# Side-chain substitutions in a minibinder against an HPt domain

A phenylalanine set in a loop between helices is the most distinctive residue of this site on the HPt domain-containing protein from a Saprospiraceae bacterium. The rest of the site is largely helical, mixing leucine, isoleucine and methionine with acidic and other polar side chains.

The target sequence is: MEILIDLKLIREIVFRDDQLLKEMLDEWIQDSDLKMNAILEMVKANHTERLFNKIHELKTNFSMIHCPQGIQSCEQIIGFIERQDALDTLELNQLKLILSNVKKQLLNQIEHIK

The starting minibinder, 93 residues long, is: DEADRFYDRLRRVGAFGRRFAARLAGRRSPAQRAGQERNFERIYRRARRDGFAALSEVERYRLIFLMVIFGPAYPDIPDDLFDDIEAWDAELR

Predicted complex (target, then binder):
Amino acid sequence: MEILIDLKLIREIVFRDDQLLKEMLDEWIQDSDLKMNAILEMVKANHTERLFNKIHELKTNFSMIHCPQGIQSCEQIIGFIERQDALDTLELNQLKLILSNVKKQLLNQIEHIK
Amino acid sequence: DEADRFYDRLRRVGAFGRRFAARLAGRRSPAQRAGQERNFERIYRRARRDGFAALSEVERYRLIFLMVIFGPAYPDIPDDLFDDIEAWDAELR
Repeated sequence: MEILIDLKLIREIVFRDDQLLKEMLDEWIQDSDLKMNAILEMVKANHTERLFNKIHELKTNFSMIHCPQGIQSCEQIIGFIERQDALDTLELNQLKLILSNVKKQLLNQIEHIK
Repeated sequence: DEADRFYDRLRRVGAFGRRFAARLAGRRSPAQRAGQERNFERIYRRARRDGFAALSEVERYRLIFLMVIFGPAYPDIPDDLFDDIEAWDAELR
């Protein structure tokens, strides 16, 4: 499955400044990693309310880069939480793989910005 | 302190803004910082004059990120601006 991103919004936010774009994308990566790690810990600890809020935060990060696969994966997990269904490793692994792919694409973009 | 209270109000909106602001502030020349502060003041004046809802999506994001950088030095930012930002963030979810 091809994971799509679109950086038009972020580029406008940073006034089309390439150095600011590079720093914003680097911060996006670090913040999303922290959120993914927090999600994994909250699942282990069964902190459902905190998990719900953190997933919404990560969904917002994917929205800023217009990544529909990331958004959809977050919405799937939100749906499991709202239905009070057990959340297994399959859904979490899917989210992790999407984030890993997005990070690789962003790092490649960062490398090509002077 | 004032900076800590300010960042607590923004935590719900700018998920990575505080970290971004710290990096930006530490890596900018005085001229670059002055330019970004002028951008902040321009957008902030528009938000105060016309309301946060009058800003475009790009302007709202720019205001929030620049508030992370410059907001702590502006002690008179009204609570209703923070309330509008928080309401908008809730809509994004």

Each step makes one substitution in the best design so far, called the reference, and compares the two. All structures and effects on binding described here are computed, and none has been measured.

## 1. E57D

E57D shortens a glutamate in the binder's fourth helix that rests against target L9. The variant comes out behind in the prediction. Aspartate keeps the charge but makes no stable contact with the target, suggesting that the extra methylene is needed to reach the leucine.

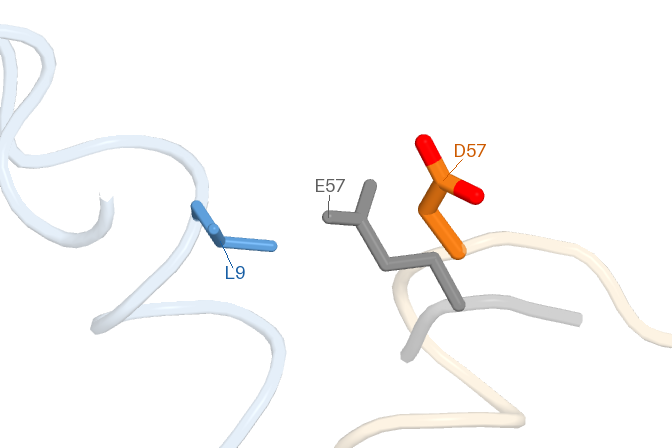
E57D beside target L9, with the old side chain in gray, the new one in orange and target residues in blue. Only one of the repeated predictions is pictured each time, with dashes for its possible hydrogen bonds; the discussion ignores those that don't recur across predictions.

## 2. R93M

The binder's terminal arginine, which lies against target H56, becomes methionine in R93M. Predicted affinity is essentially unchanged, and the reference stays. Methionine touches target F52 as well as H56, while elsewhere one contact forms and another disappears. The added nonpolar contact seems to bring no net benefit.

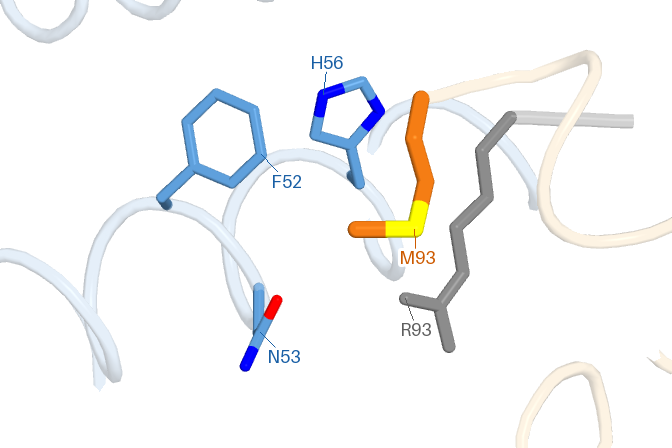
R93M with target F52, N53 and H56.

## 3. F20I

F20I replaces a ring in the binder's second helix that contacts target M24 and E27. Predicted affinity falls. No reliable bound arrangement emerges, so the new contacts are unknown; a shorter, branched side chain may be unable to fill the ring's space.

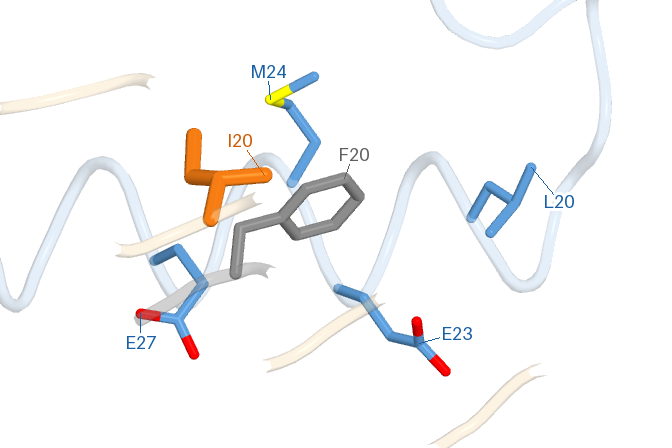
F20I with target L20, E23, M24 and E27.

## 4. Y61I

In the fourth helix, Y61I changes a tyrosine that spans target L9, I13 and M64. The substitution is expected to hurt. The variant cannot be placed on the target with confidence, which hints that hydrophobicity without the ring's reach is insufficient here.

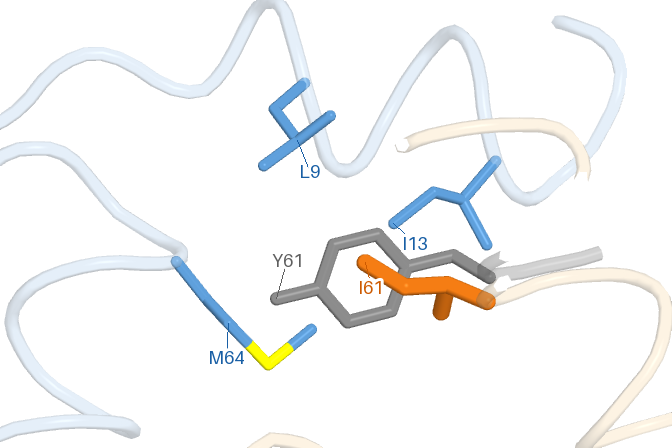
Y61I laid onto the reference pose, with target L9, I13 and M64.

## 5. F16R

F16R puts arginine in the second helix, where phenylalanine nestles among target M24, E27, W28, D31 and M64. The result is a predicted loss. Arginine only grazes target N61 and M64, and binder F65 loses its contact with that methionine. Despite the nearby acids, this patch appears to prefer a nonpolar ring.

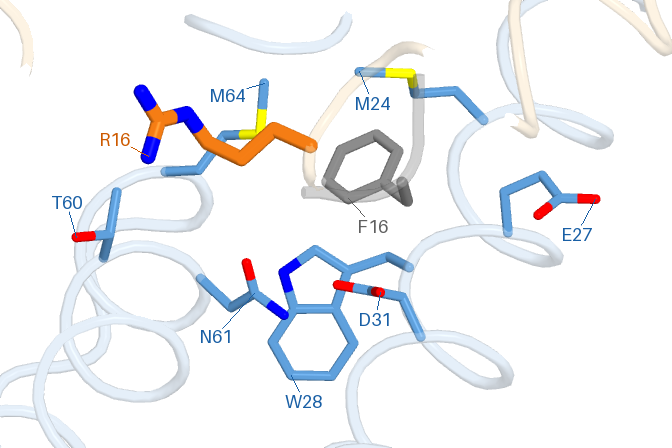
F16R among target M24, E27, W28, D31, T60, N61 and M64.

## 6. Q36R

Q36R lengthens and charges a third-helix residue that only brushes target F15 and L20. Predicted affinity rises, and the variant becomes the reference.

Arginine lies against target F15 and forms a salt bridge with target D17. Binder L24 also gains contact with target V14 and F15, and binder R62 gains a hydrogen bond to the backbone of target I13. Some contacts lapse, including the salt bridge from binder R62 to target E12. A closer fit around the target loop probably outweighs these losses.

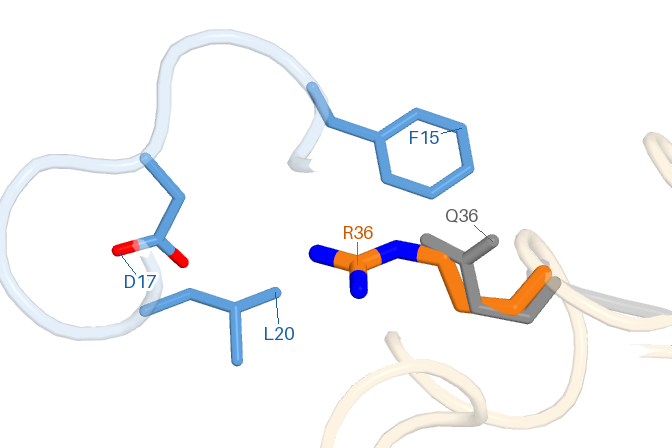
Q36R with target F15, D17 and L20, the old binder laid onto the new pose.

## 7. L24V

L24V trims a second-helix leucine that now touches target I13, V14 and F15. The variant comes out about level in the prediction and is not kept. Valine meets target L20 and E23 instead. Binder R12 gains contacts with target H56 and T60, while the binder's tail loses its hydrogen bonds to target K59, changes that may offset one another.

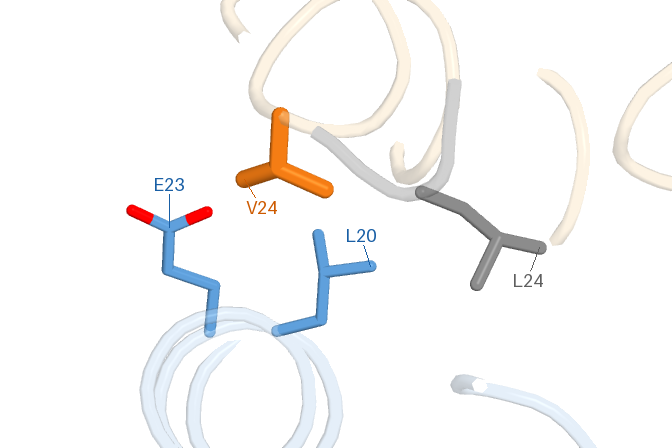
L24V with target L20 and E23, the old binder laid onto the new pose.

## 8. F65I

F65I removes a fourth-helix ring seated against target I13 and M64. Predicted affinity falls sharply. Isoleucine scarcely reaches target I13, and binder L24 and R62 lose the contacts they gained in step 6. The ring therefore seems both to cover hydrophobic surface and to support the surrounding fit.

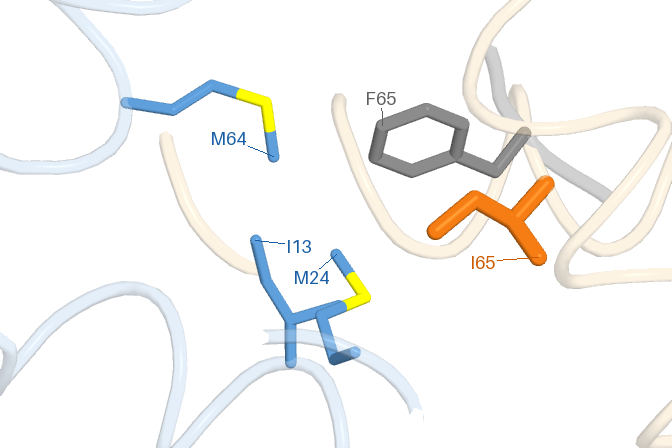
F65I with target I13, M24 and M64.

## 9. R62K

Binder R62, in the fourth helix, hydrogen-bonds to the backbone of target E12 and I13 and lies along target I13 and F15. R62K keeps its positive charge. The predicted loss is large, and the model settles on no trustworthy pose. Charge alone is apparently insufficient: arginine's flat guanidinium can bridge neighboring carbonyls in a way that lysine's amine cannot easily copy.

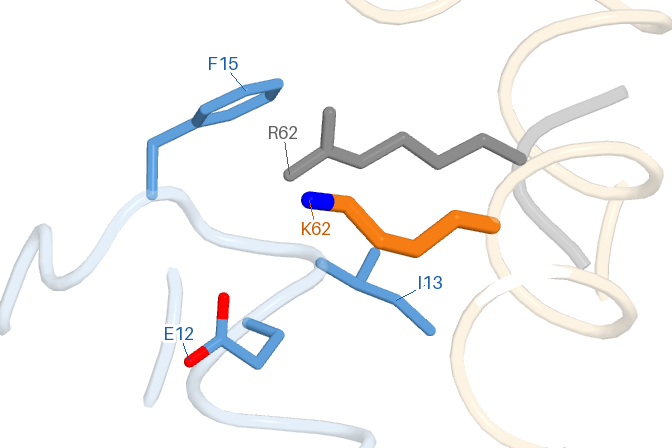
R62K with target E12, I13 and F15.

## 10. R36W

R36W places tryptophan where the binder's arginine contacts target F15 and pairs with target D17. The variant comes out far behind in the prediction. Tryptophan touches target F15 and L20, but the salt bridge is gone and binder L24 parts from target V14 and F15. Aromatic bulk seems a poor replacement for a flexible, charged side chain here.

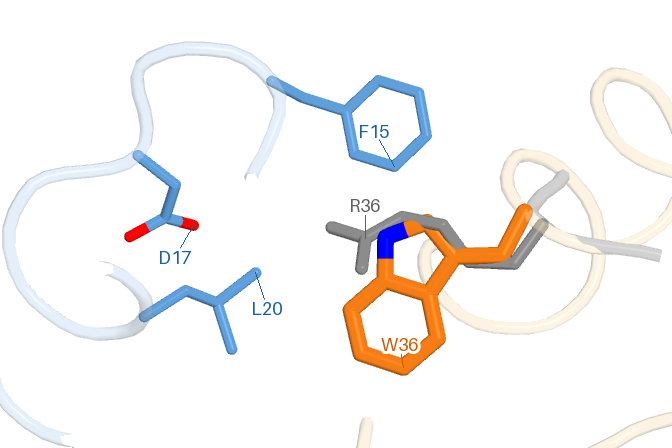
R36W with target F15, D17 and L20.

## 11. L24N

L24N exchanges the leucine facing target I13, V14 and F15 for a polar residue of similar size. This is expected to hurt greatly. Asparagine makes only glancing contact with target L20, and hydrogen bonds to target I13 and K59 are lost elsewhere. Since valine is tolerated, nonpolar character probably matters more than exact shape.

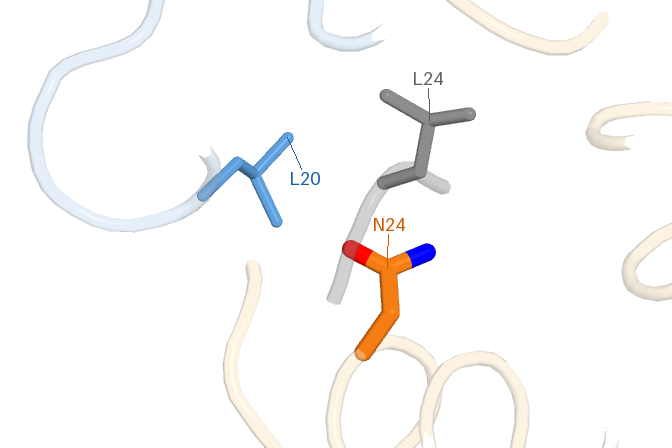
L24N with target L20, the old binder laid onto the new pose.

## 12. R19Y

In the second helix, R19Y replaces an arginine that forms a salt bridge with target E27. Predicted affinity falls steeply. Tyrosine finds no lasting partner, the binder shifts, and its L24 leaves target V14 and F15. The charge pair may help hold this helix in register.

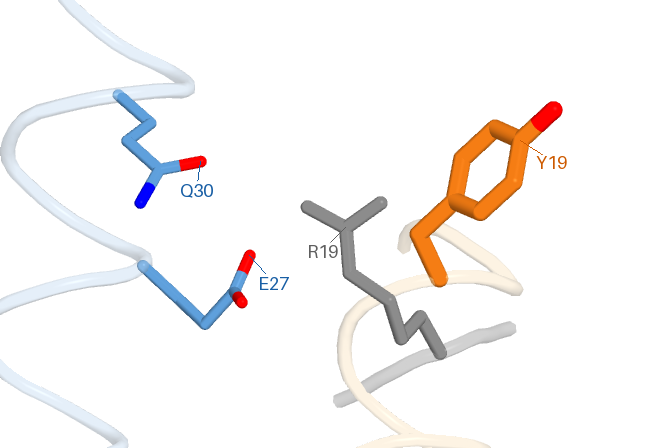
R19Y with target E27 and Q30.

## 13. R36A

R36A cuts the arginine beside target F15 and D17 back to a methyl group. A large predicted loss follows. Alanine has no persistent contact with the target, and binder L24 loses target F15; new polar contacts to target D31 and N53 do not compensate. Arginine outperforms glutamine, tryptophan and alanine alike, plausibly because it combines length with positive charge.

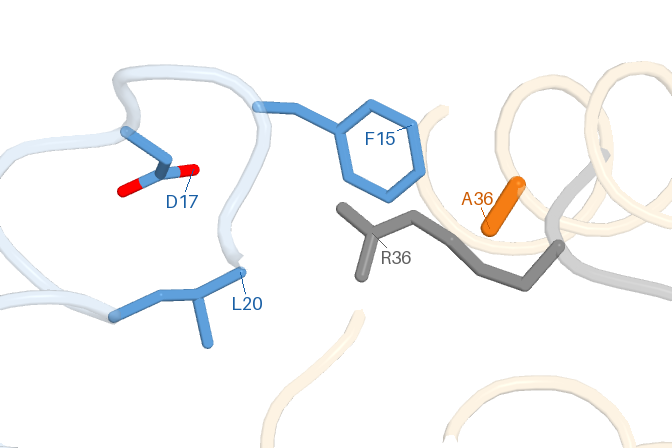
R36A with target F15, D17 and L20.

## 14. R62W

R62W substitutes tryptophan for the arginine that engages target E12, I13 and F15. The prediction puts this variant far behind, with no dependable placement on the target. An indole offers a flat surface but only one hydrogen-bond donor, so it probably cannot reproduce arginine's hold on the backbone.

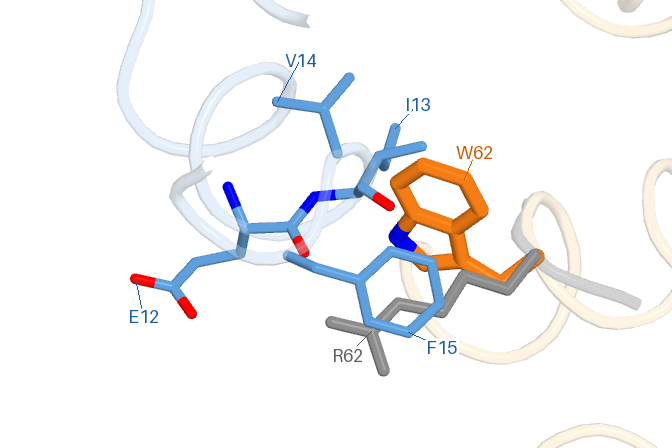
R62W laid onto the reference pose, with target E12, I13, V14 and F15.

## 15. Y61S

Y61S keeps a hydroxyl but removes the ring covering target L9, I13 and M64. Predicted affinity falls a long way, and the bound arrangement is uncertain. Together with Y61I, this suggests that the position needs a large aromatic surface.

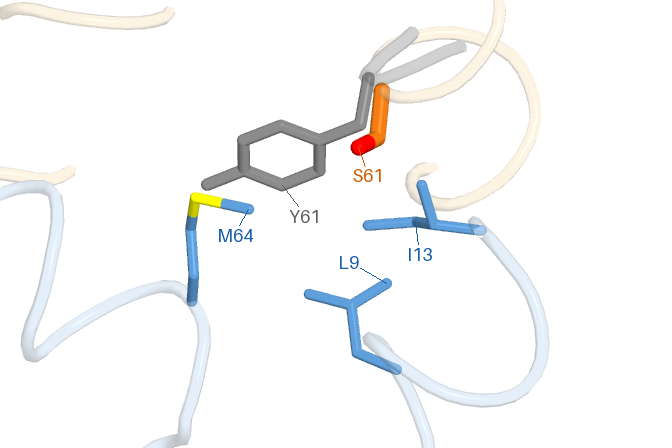
Y61S laid onto the reference pose, with target L9, I13 and M64.

## 16. R23Y

R23Y alters a second-helix arginine that lies across target E23 and E27 and forms a salt bridge with the latter. The substitution is expected to hurt considerably. Tyrosine still touches both glutamates and adds target L20, so the missing charge pair is the likely cause.

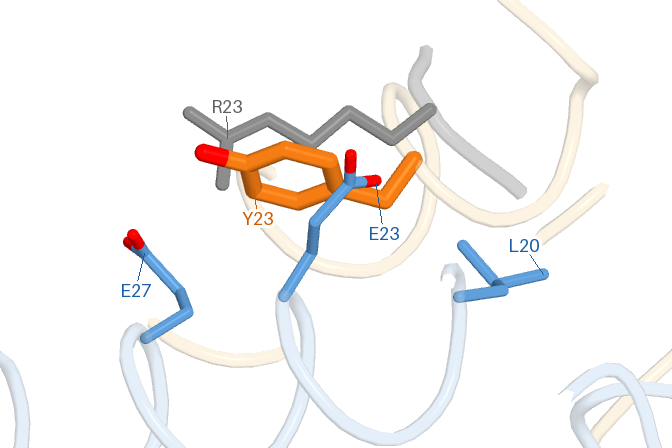
R23Y with target L20, E23 and E27.

## 17. R23H

R23H puts histidine in place of the same arginine, next to target E23 and E27. The variant comes out behind in the prediction. Histidine touches and hydrogen-bonds to target E23 but loses target E27. That bond may soften the loss relative to tyrosine, although neither ring supplies arginine's steady positive charge.

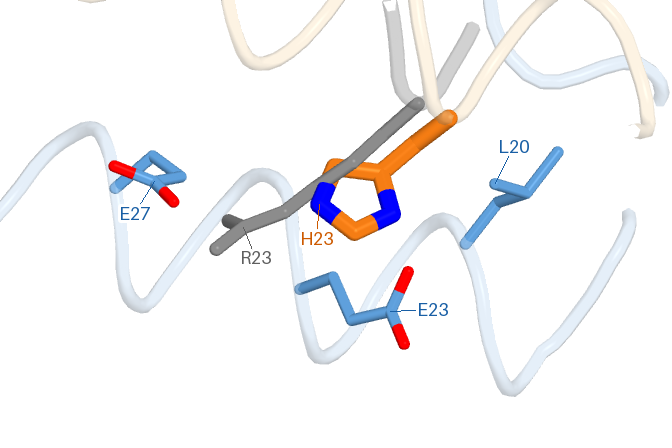
R23H with target L20, E23 and E27.

## 18. L92Y

In the binder's tail, L92Y changes a leucine whose only contact is a backbone hydrogen bond to target K59. The result is a predicted gain, and this variant, which retains Q36R, becomes the reference.

Tyrosine preserves the bond and settles against target K59 and S63. Binder F16 regains contact with target E27, while binder R93 loses its backbone bond to target K59. The ring probably helps by covering surface that leucine leaves unused, such as the lysine's aliphatic stem.

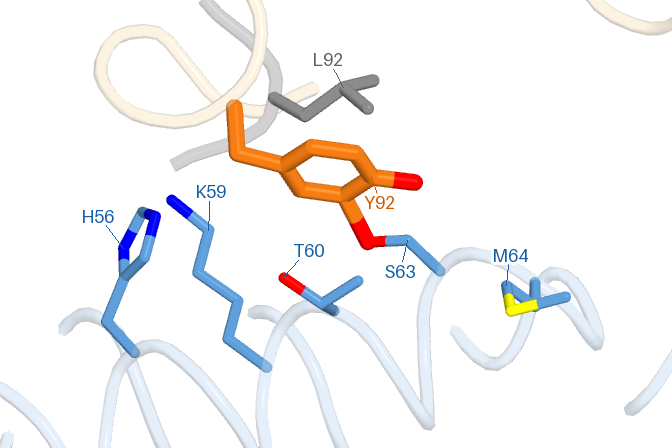
L92Y with target H56, K59, T60, S63 and M64.

## 19. R62E

R62E reverses the charge of the arginine that bonds to the backbone of target E12 and I13 and touches target F15. Predicted affinity falls heavily. Glutamate contacts target E12 and I13, bringing two negative charges together, and the binder shifts, its E57 and V58 losing their contacts. Repulsion probably compounds the loss of the guanidinium, which neither lysine nor tryptophan can replace.

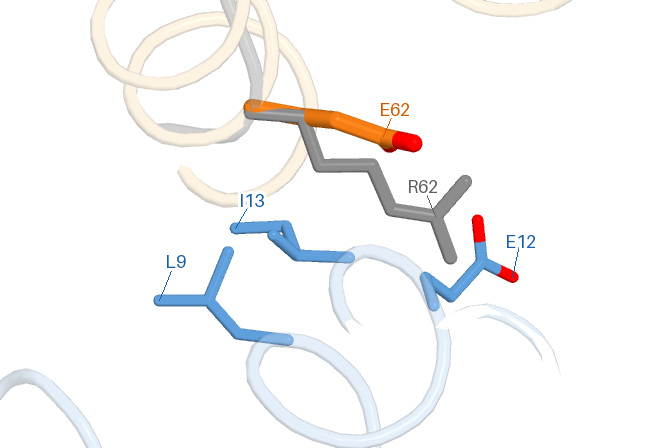
R62E with target L9, E12 and I13, the old binder laid onto the new pose.

## The resulting design and the target's preferences

The best design overall is Q36R/L92Y, which comes out far ahead of the start in the prediction and has a confidently modelled interface.

Its sequence is: DEADRFYDRLRRVGAFGRRFAARLAGRRSPAQRAGRERNFERIYRRARRDGFAALSEVERYRLIFLMVIFGPAYPDIPDDLFDDIEAWDAEYR

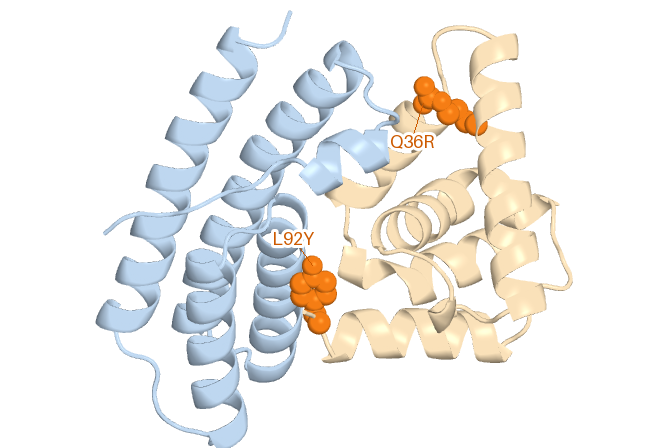
The final complex, with the target in pale blue, the binder in pale orange and the Q36R/L92Y side chains as orange spheres.

The predictions favor an aromatic core. Binder F16, F20, Y61 and F65 cover the hydrophobic surface that includes target L9, I13, M24, W28 and M64. Every replacement tried at these positions, whether branched, small or charged, lowers predicted affinity, although other aromatic residues are untested. Position 24 accepts leucine or valine but not polar asparagine, and position 57 does better with glutamate than with the shorter aspartate.

Around this core, the predictions favor arginine. Binder R62 hydrogen-bonds to the target backbone just before the loop, and even lysine is a poor substitute. Binder R19 and R23 pair with the acidic stretch around target E27. Binder R36 lies against target F15; its salt bridge to target D17 appears on introduction but is absent from the final model, so that pair may not be the whole explanation. At the tail, tyrosine at position 92 adds useful packing against target K59 and S63, whereas methionine at position 93 makes no clear difference.

The changes to avoid, according to the predictions, are shrinking the core rings, placing polar groups on the hydrophobic patch, trading the arginines at positions 19, 23, 36 and 62 for aromatic bulk, and setting an acid at position 62 beside target E12.